The target is the mitochondrial palmitoyl-protein thioesterase ABHD10 from Chloroflexota.

Target sequence: MAKCNLIFIHGLQSSSQGDKATLLRGLYPEILTPDFSGNLEARLAQLDRIIADRRDWIIIGSSLGGLMATLTACQHPERIKKLVLLAPALVWPDFVENPPAPVNVPVVIYHGEGDTVVPIEIARTLAQKVFTNLEFHAVEDDHGLYKTAHALDWASTIEGLGGWVEGLHGL

Starting binder sequence: MARLRKEDFDPEALAAIEKLADAYVRRLRKRGNGEIAEAYERYRRRPDGVEFLLKTAEELIMFGNAAFDSPEARAAVEKIRRARR

In silico complex, binder last:
């Protein structure tokens, strides 16, 4: 596997001890799963310190963490290899009113058709305005996406089958 | 899976949140965000749209938009949150 910097960003009312963070640490022991606290500005400052000047980030973000990942990729597209967003909270009012310029970073989104917190129609519309390289998956789930996260083929979602084969030899 | 319904909440608290949402929609339209404003309006009119309406109000009030932050709005949000269990 080619080395990438892998980080998971939890949502507003979750932590590094939440279900998705725990799942991902089990699959990828090297993944960063920091705790974020405070308002959005404080959380973004914490994320900026972690990202620092490093590159080749693959960011997995859930809900508010998905918004944080989006804002980071828009500010530092050259540092971000890919986003995987789970029900990203793009409906955040300041984001809706003042969207960043579109970015071509590869983005995969999973969103529950039953999401009553971030309605899928609105989320899709906002995502299409910001991401020019977007793969959007509507799934049968709610805002938590717990069923989807546990069923997902994370290896294919993060790297795609062909990508790491090119980085490792041996075929 | 029980979704929250507007009729499940105190009418006065809900009316305060709807008033805040009306103001937000007006600002969206004024600032050229009409497509999102209309999607917002379609969703908030649903009987099960109250959860999105509440989250929007919380984000406008509690996470950095002073124009919508007031004691009345905060009280309405808290009353609705207590009823959600």
């Amino acid at each position: 596997m080619a080395k990438c910097n892998l980080i998971f960003i939890h949502g507003l009312q979750s932590s590094s001890q939440g279900d998705k963070a725990t799942l991902l640490r089990g699959l990828y022991p090297e993944i960063l799963t920091p705790d974020f606290s405070g308002n959005l500005e404080a959380r973004l400052a914490q994320l900026d310190r972690i990202i620092a000047d490093r590159r080749d980030w693959i960011i997995i973000g859930s809900s508010l963490g998905g918004l944080m990942a989006t804002l980071t990729a828009c500010q530092h597209p050259e540092r971000i290899k890919k986003l995987v967003l789970l029900a990203p909270a793009l409906v955040w009012p300041d984001f809706v009113e003042n969207p960043p310029a579109p970015v071509n970073v590869p983005v995969v989104i999973y969103h529950g058709e039953g999401d009553t917190v971030v309605p899928i129609e609105i989320a899709r519309t906002l995502a299409q305005k910001v991401f020019t390289n977007l793969e959007f998956h509507a799934v049968e789930d709610d805002h938590g996406l717990y069923k989807t996260a546990h069923a997902l083929d994370w290896a294919s979602t993060i790297e795609g089958l062909g990508g790491w084969v090119e980085g490792l030899h041996g075929l | 899976m029980a979704r929250l319904r507007k009729e499940d909440f105190d009418p006065e608290a809900l009316a305060a949140i709807e008033k805040l949402a009306d103001a937000y929609v007006r600002r969206l339209r004024k600032r050229g965000n009409g497509e999102i404003a209309e999607a917002y309006e379609r969703y908030r009119r649903r009987p099960d749209g109250v959860e999105f309406l509440l989250k929007t109000a919380e984000e406008l009030i509690m996470f950095g938009n002073a124009a919508f932050d007031s004691p009345e709005a905060r009280a309405a949000v808290e009353k609705i949150r207590r009823a959600r269990r």

All structures and changes in binding described here come from computational prediction, and none has been observed experimentally.

Under A39L, the interface with the target is predicted to become much stronger. In helix 2 of the binder, A39 only grazes target E121 and I122, whereas leucine packs against both. Binder Y43 also gains contact with target I122 and a hydrogen bond to the backbone of E121, while binder Y24 loses its contact with target E97. The larger nonpolar side chain probably fills space that alanine leaves empty against this target helix. The variant becomes the parent sequence.

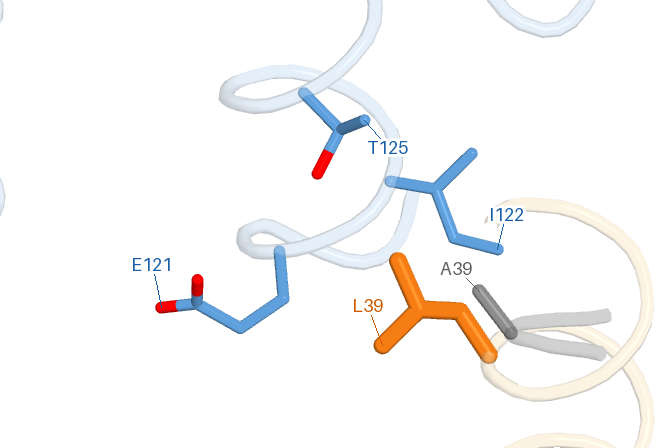
A39L with target E121, I122 and T125, showing the old side chain in gray, the new one in orange and target residues in blue. Each close-up shows one of several predicted models, with close polar atoms joined by dashes; the text follows the consensus of the predictions, so the two can differ.

For Y24I, the prediction is that binding is sharply down. Both side chains at this helix 1 position rest on target P93, but the surrounding contacts shift. Binder R31 loses its salt bridge to target E97, and binder I36 and E59 lose contact with target I122 and P93, respectively. New packing elsewhere, including binder L28 on target V96, does not compensate. A short, branched side chain may be a poor substitute for the broad tyrosine ring, and Y24 is retained.

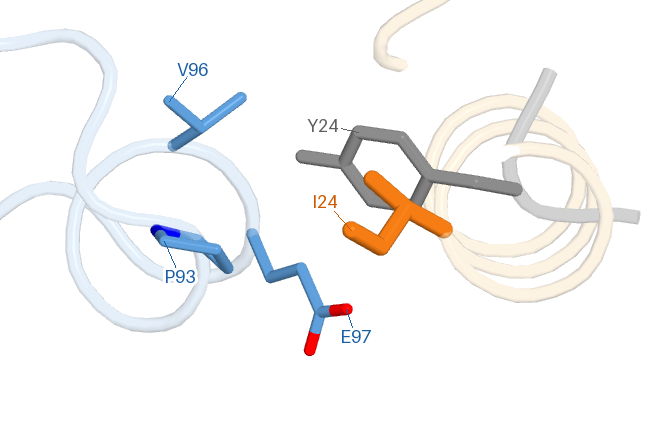
Y24I with target P93, V96 and E97.

L60I is predicted to bind worse than the parent sequence. L60, in helix 3 of the binder, packs against target P93, which isoleucine scarcely reaches. The two side chains are equal in size, so the likely cause is shape: isoleucine branches closer to the backbone and presents less surface to the proline ring. L60 stays.

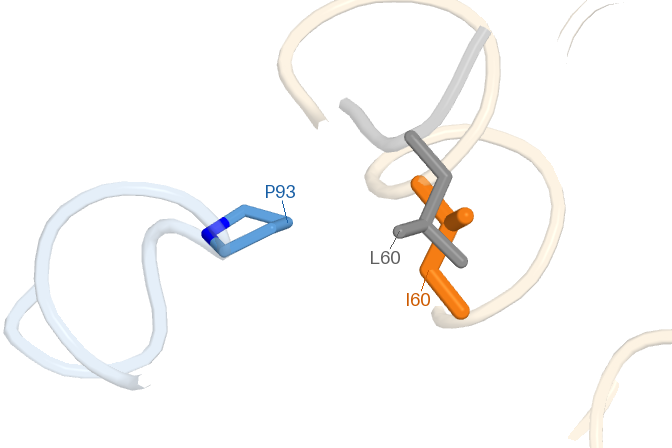
L60I with target P93.

With F63Q, predicted affinity for the target improves. F63, in helix 3, contacts only target W92. Glutamine keeps that contact, extends its packing to target P93 and D94, and forms hydrogen bonds to W92 and the backbone of D94. Binder Y40 also gains a hydrogen bond to the backbone of target V91, although binder E35 and I36 each give up some packing. The amide appears to satisfy polar groups that a phenyl ring cannot. F63Q joins A39L in the parent sequence.

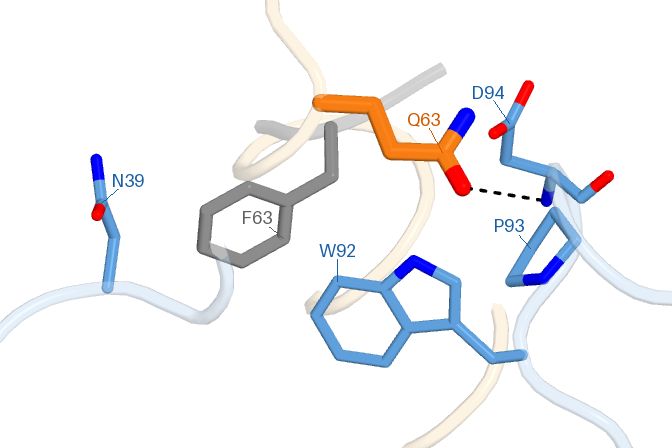
F63Q with target N39, W92, P93 and D94.

The modelled interaction of the A66P variant keeps about the strength of the parent sequence. Position 66 lies in a binder loop, and neither alanine nor proline makes a persistent contact with the target. Binder Y40 loses its contacts with target V91 and I122, and the salt bridge from binder R42 to target E121 disappears, while binder I36 regains target I122. These shifts have little net effect, and the mutation is not kept.

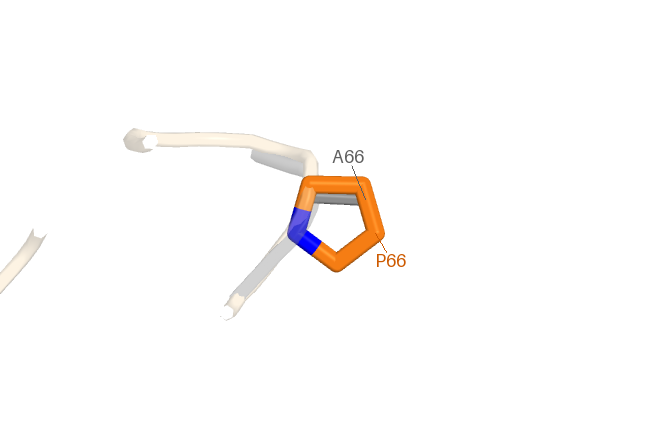
A66P, with no target residue near enough to be drawn.

After L60F, the binder is expected to show a large loss in affinity relative to the parent sequence. Phenylalanine packs on target P93, as leucine does. Elsewhere, binder M62 gains contact with target N39, and binder E35 loses a salt bridge to target K129. The contacts do not readily explain a loss this large. Taken with L60I, the result suggests a site fitted to leucine that tolerates neither earlier branching nor a bulky ring, and L60 is retained.

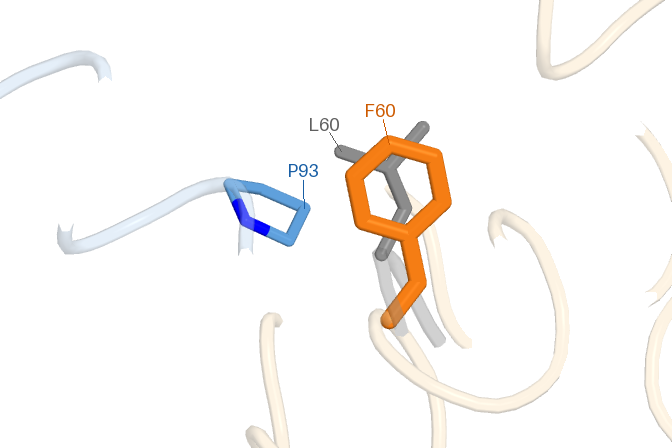
L60F with target P93.

Under E51A, the modelled interface becomes neither stronger nor weaker. E51, in helix 3, forms a hydrogen bond to target T116 and packs against T116 and V117. Alanine gives up the bond but still touches both loop residues, and neighboring binder F52 gains contact with target V91. The hydrogen bond seems to contribute little, perhaps because water can satisfy the same groups. The parent sequence is unchanged.

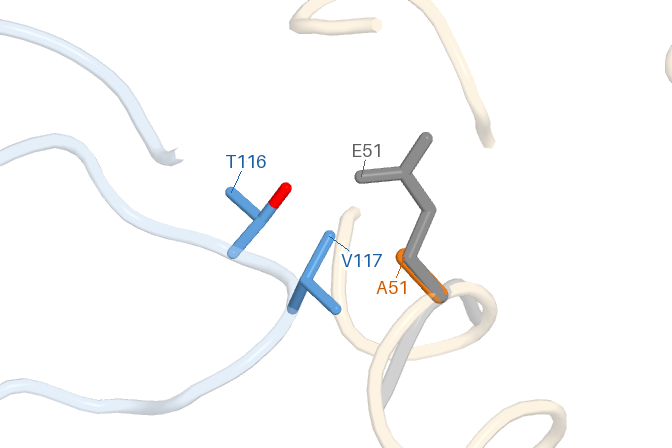
E51A with target T116 and V117.

For Y24L, N33I and Y40F together, predicted binding is down. Binder L24 packs on target P93 and adds E97, and I33, in a binder loop, packs on E97 where asparagine made only glancing contact. In helix 2, F40 lacks the hydroxyl that bonds to the backbone of target V91, but packs on V96 and I122. Binder Y43 loses its hydrogen bond to the backbone of target E121. Added nonpolar contact thus fails to help. Loss of the Y24 ring is a plausible cause, given Y24I, but no mutation is isolated here and none is kept.

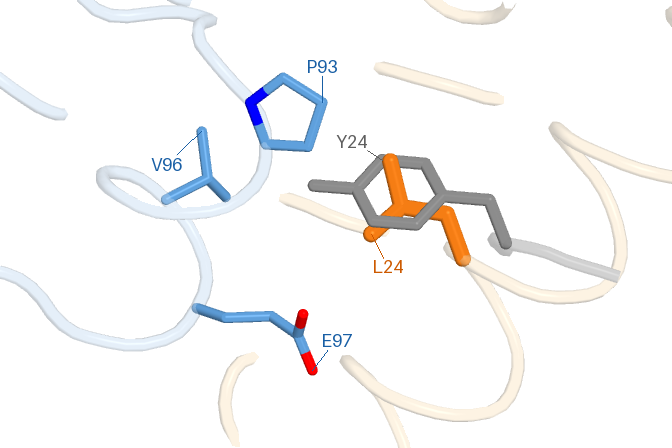
Y24L with target P93, V96 and E97.

The combination of R3K, Y24R and D48E is predicted to bind far worse. In the binder's N-terminal loop, R3 packs on target G114 and T116 and bonds to the G114 backbone, whereas lysine makes no lasting contact. Binder E48, also in a loop, largely loses the packing of D48 on target T116, and the backbone hydrogen bond between binder F52 and T116 disappears. Binder R24 keeps contact with target P93 and adds a salt bridge to E97. The loss could reflect a loosened hold on the T116 loop, removal of the tyrosine ring, or both. All three mutations are discarded.

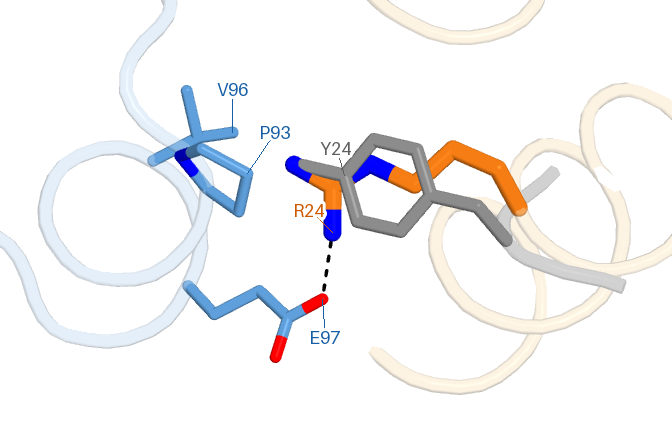
Y24R with target P93, V96 and E97.

With Y43H, predicted affinity for the target is maintained. Y43, in helix 2, packs on target P119, E121 and I122 and bonds to the E121 backbone. Histidine preserves the packing on P119 and I122 and makes its own hydrogen bond to E121, while binder L39 gains contact with target T125. The smaller ring appears to do much the same job, and the parent sequence keeps Y43.

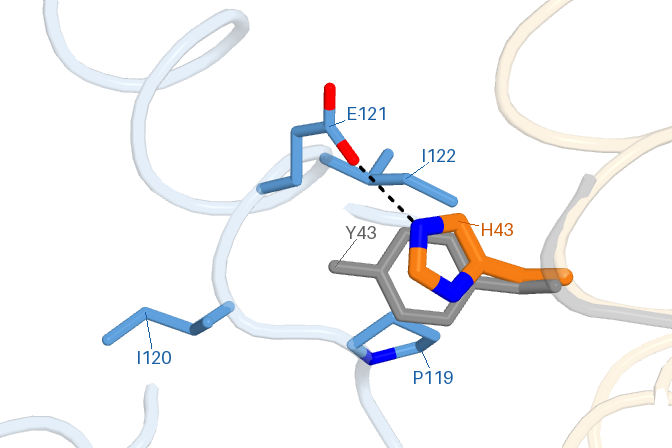
Y43H with target P119, I120, E121 and I122.

The interaction made by the variant carrying K19R, Y43E and A67E is computed to be about as strong as that of the parent sequence. Binder positions 19, in helix 1, and 67, in a loop, have no stable target contact before or after mutation. Binder E43 loses the contacts with target E121 but still packs on P119 and I122, presumably through its methylene groups. As with histidine, binder L39 gains target T125. Position 43 seems not to require a ring, but the variant offers no advantage and is set aside.

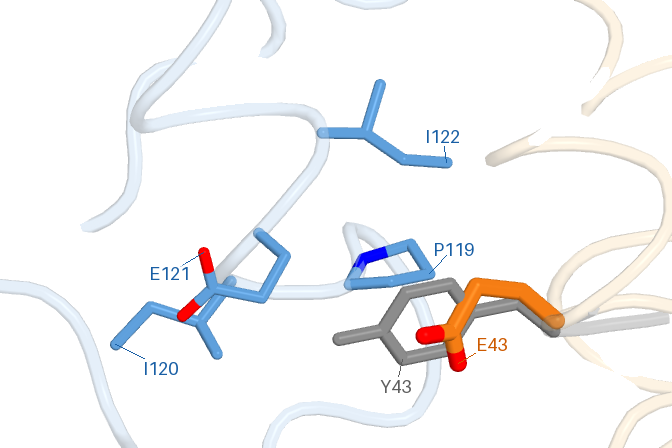
Y43E with target P119, I120, E121 and I122.

After Q63R, the binder is predicted to show a large drop in affinity. Arginine retains packing on target W92 but loses the hydrogen bonds made by glutamine, along with the contacts to target P93 and D94. Although D94 is acidic, no salt bridge forms. The site probably depends on the length and geometry of the glutamine amide, which neither arginine nor the original phenylalanine reproduces. Q63 stays.

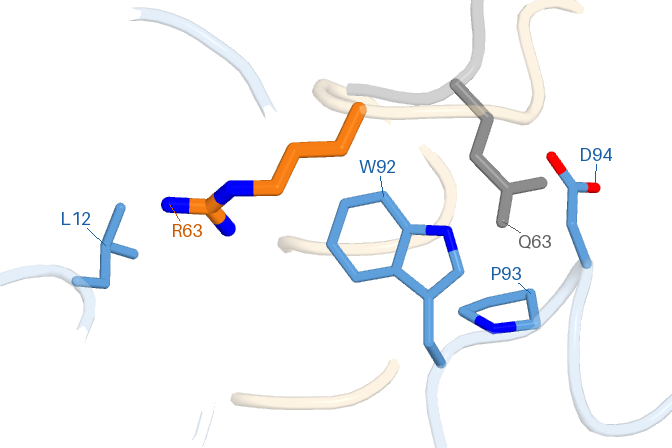
Q63R with target L12, W92, P93 and D94.

Under E59I, the interface is expected to remain about as strong. At this helix 3 position, glutamate and isoleucine both pack on target W92 and P93. Binder Q63 gains a further hydrogen bond to target D94, while binder R42 loses its salt bridge to target E121. The carboxylate appears dispensable, yet a large hydrophobic replacement brings no evident benefit, and the mutation is not adopted.

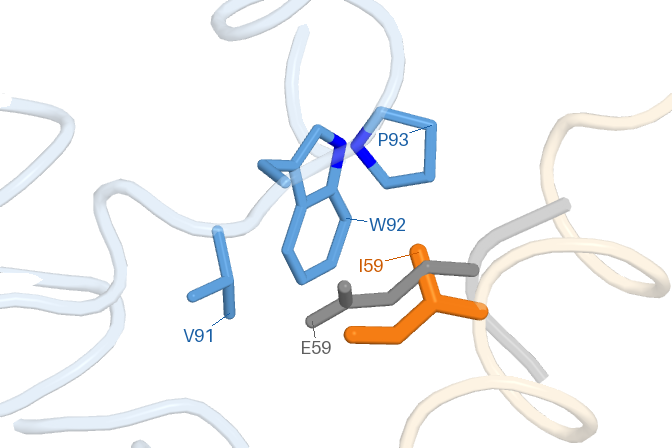
E59I with target V91, W92 and P93.

For R27K, binding is predicted to be down. Both side chains, in helix 1 of the binder, pack against target E97 and form a salt bridge with it, so the contacts do not explain the difference. The broader guanidinium group of arginine may engage the carboxylate more effectively than the lysine amine. R27 is retained.

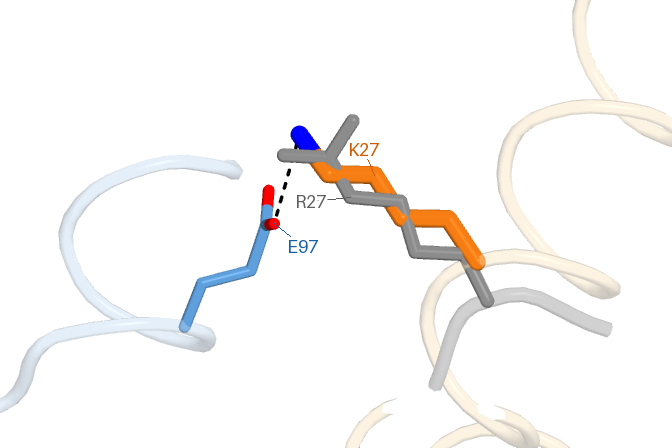
R27K with target E97.

R42E makes no appreciable difference to predicted binding. R42, in helix 2, forms a salt bridge with target E121, whereas glutamate has no consistent target contact. Binder Y40 loses its contacts, while binder I36 and F52 gain packing on target I122 and V91, respectively. Tolerance of a charge reversal suggests that this salt bridge is peripheral. The parent sequence remains the same.

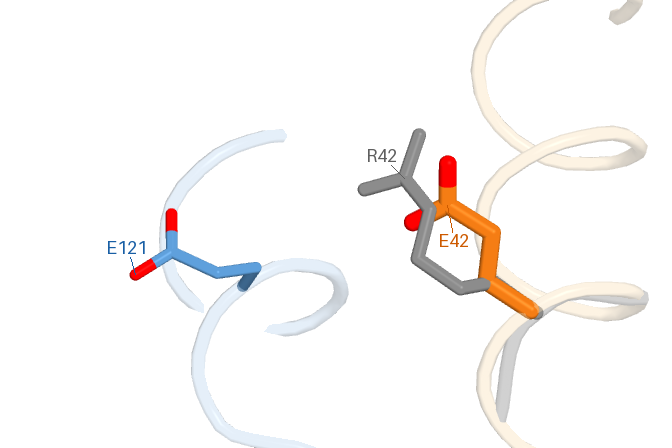
R42E with target E121.

With Y40F, Y43E and E59A together, predicted affinity improves. Binder F40 loses the hydrogen bond to the backbone of target V91 and only brushes I122. Binder E43 keeps the packing on target P119 and I122, and A59 still touches target W92 and P93. Contacts with target E121 recede, while binder L39 gains target T125, F52 gains V91 and Q63 adds a hydrogen bond to D94. Smaller side chains may let these neighbors settle more closely. No single mutation can be credited, particularly as Y40F and Y43E each appear earlier in a combination that gives no gain. All three are carried forward.

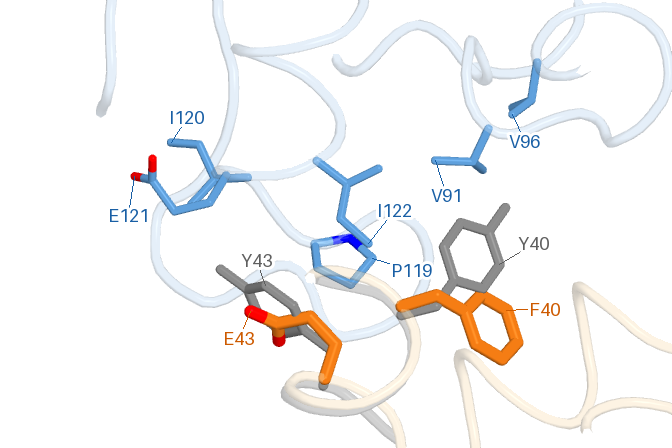
Y43E and Y40F with target V91, V96, P119, I120, E121 and I122.

This variant is the best overall. It differs from the starting binder by A39L, Y40F, Y43E, E59A and F63Q, and is predicted to bind far better, with a confidently modelled interface.

Final binder sequence: MARLRKEDFDPEALAAIEKLADAYVRRLRKRGNGEIAELFERERRRPDGVEFLLKTAEALIMQGNAAFDSPEARAAVEKIRRARR

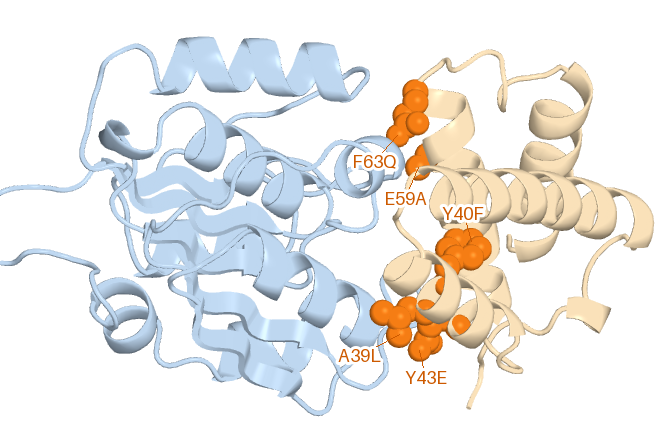
The whole final complex, with the target in pale blue, the binder in pale orange and side chains that differ from the start as orange spheres.

The predictions favor a binder with closely fitted side chains over two target patches, one spanning W92 to E97 and the other T116 to L126. On the first, they favor glutamine at binder position 63 for hydrogen bonds to target W92 and D94, leucine at 60 and tyrosine at 24 against target P93, and arginine at 27 against target E97. On the second, they favor leucine over alanine at binder position 39, against target I122 and T125. Binder I36 and F52 add nonpolar packing, and the backbone bond from F52 to target T116 appears worth preserving, although neither position is tested by mutation.

Binder positions 42, 43, 51, 59 and 66 are more permissive, and the best model combines F40 and E43 with a small residue at 59. The predictions disfavor isoleucine or phenylalanine at 60, arginine at 63 and lysine at 27, as well as every variant that replaces Y24. An added salt bridge or hydrophobic contact does not reliably raise predicted affinity, which appears to depend more on the shape and reach of each side chain.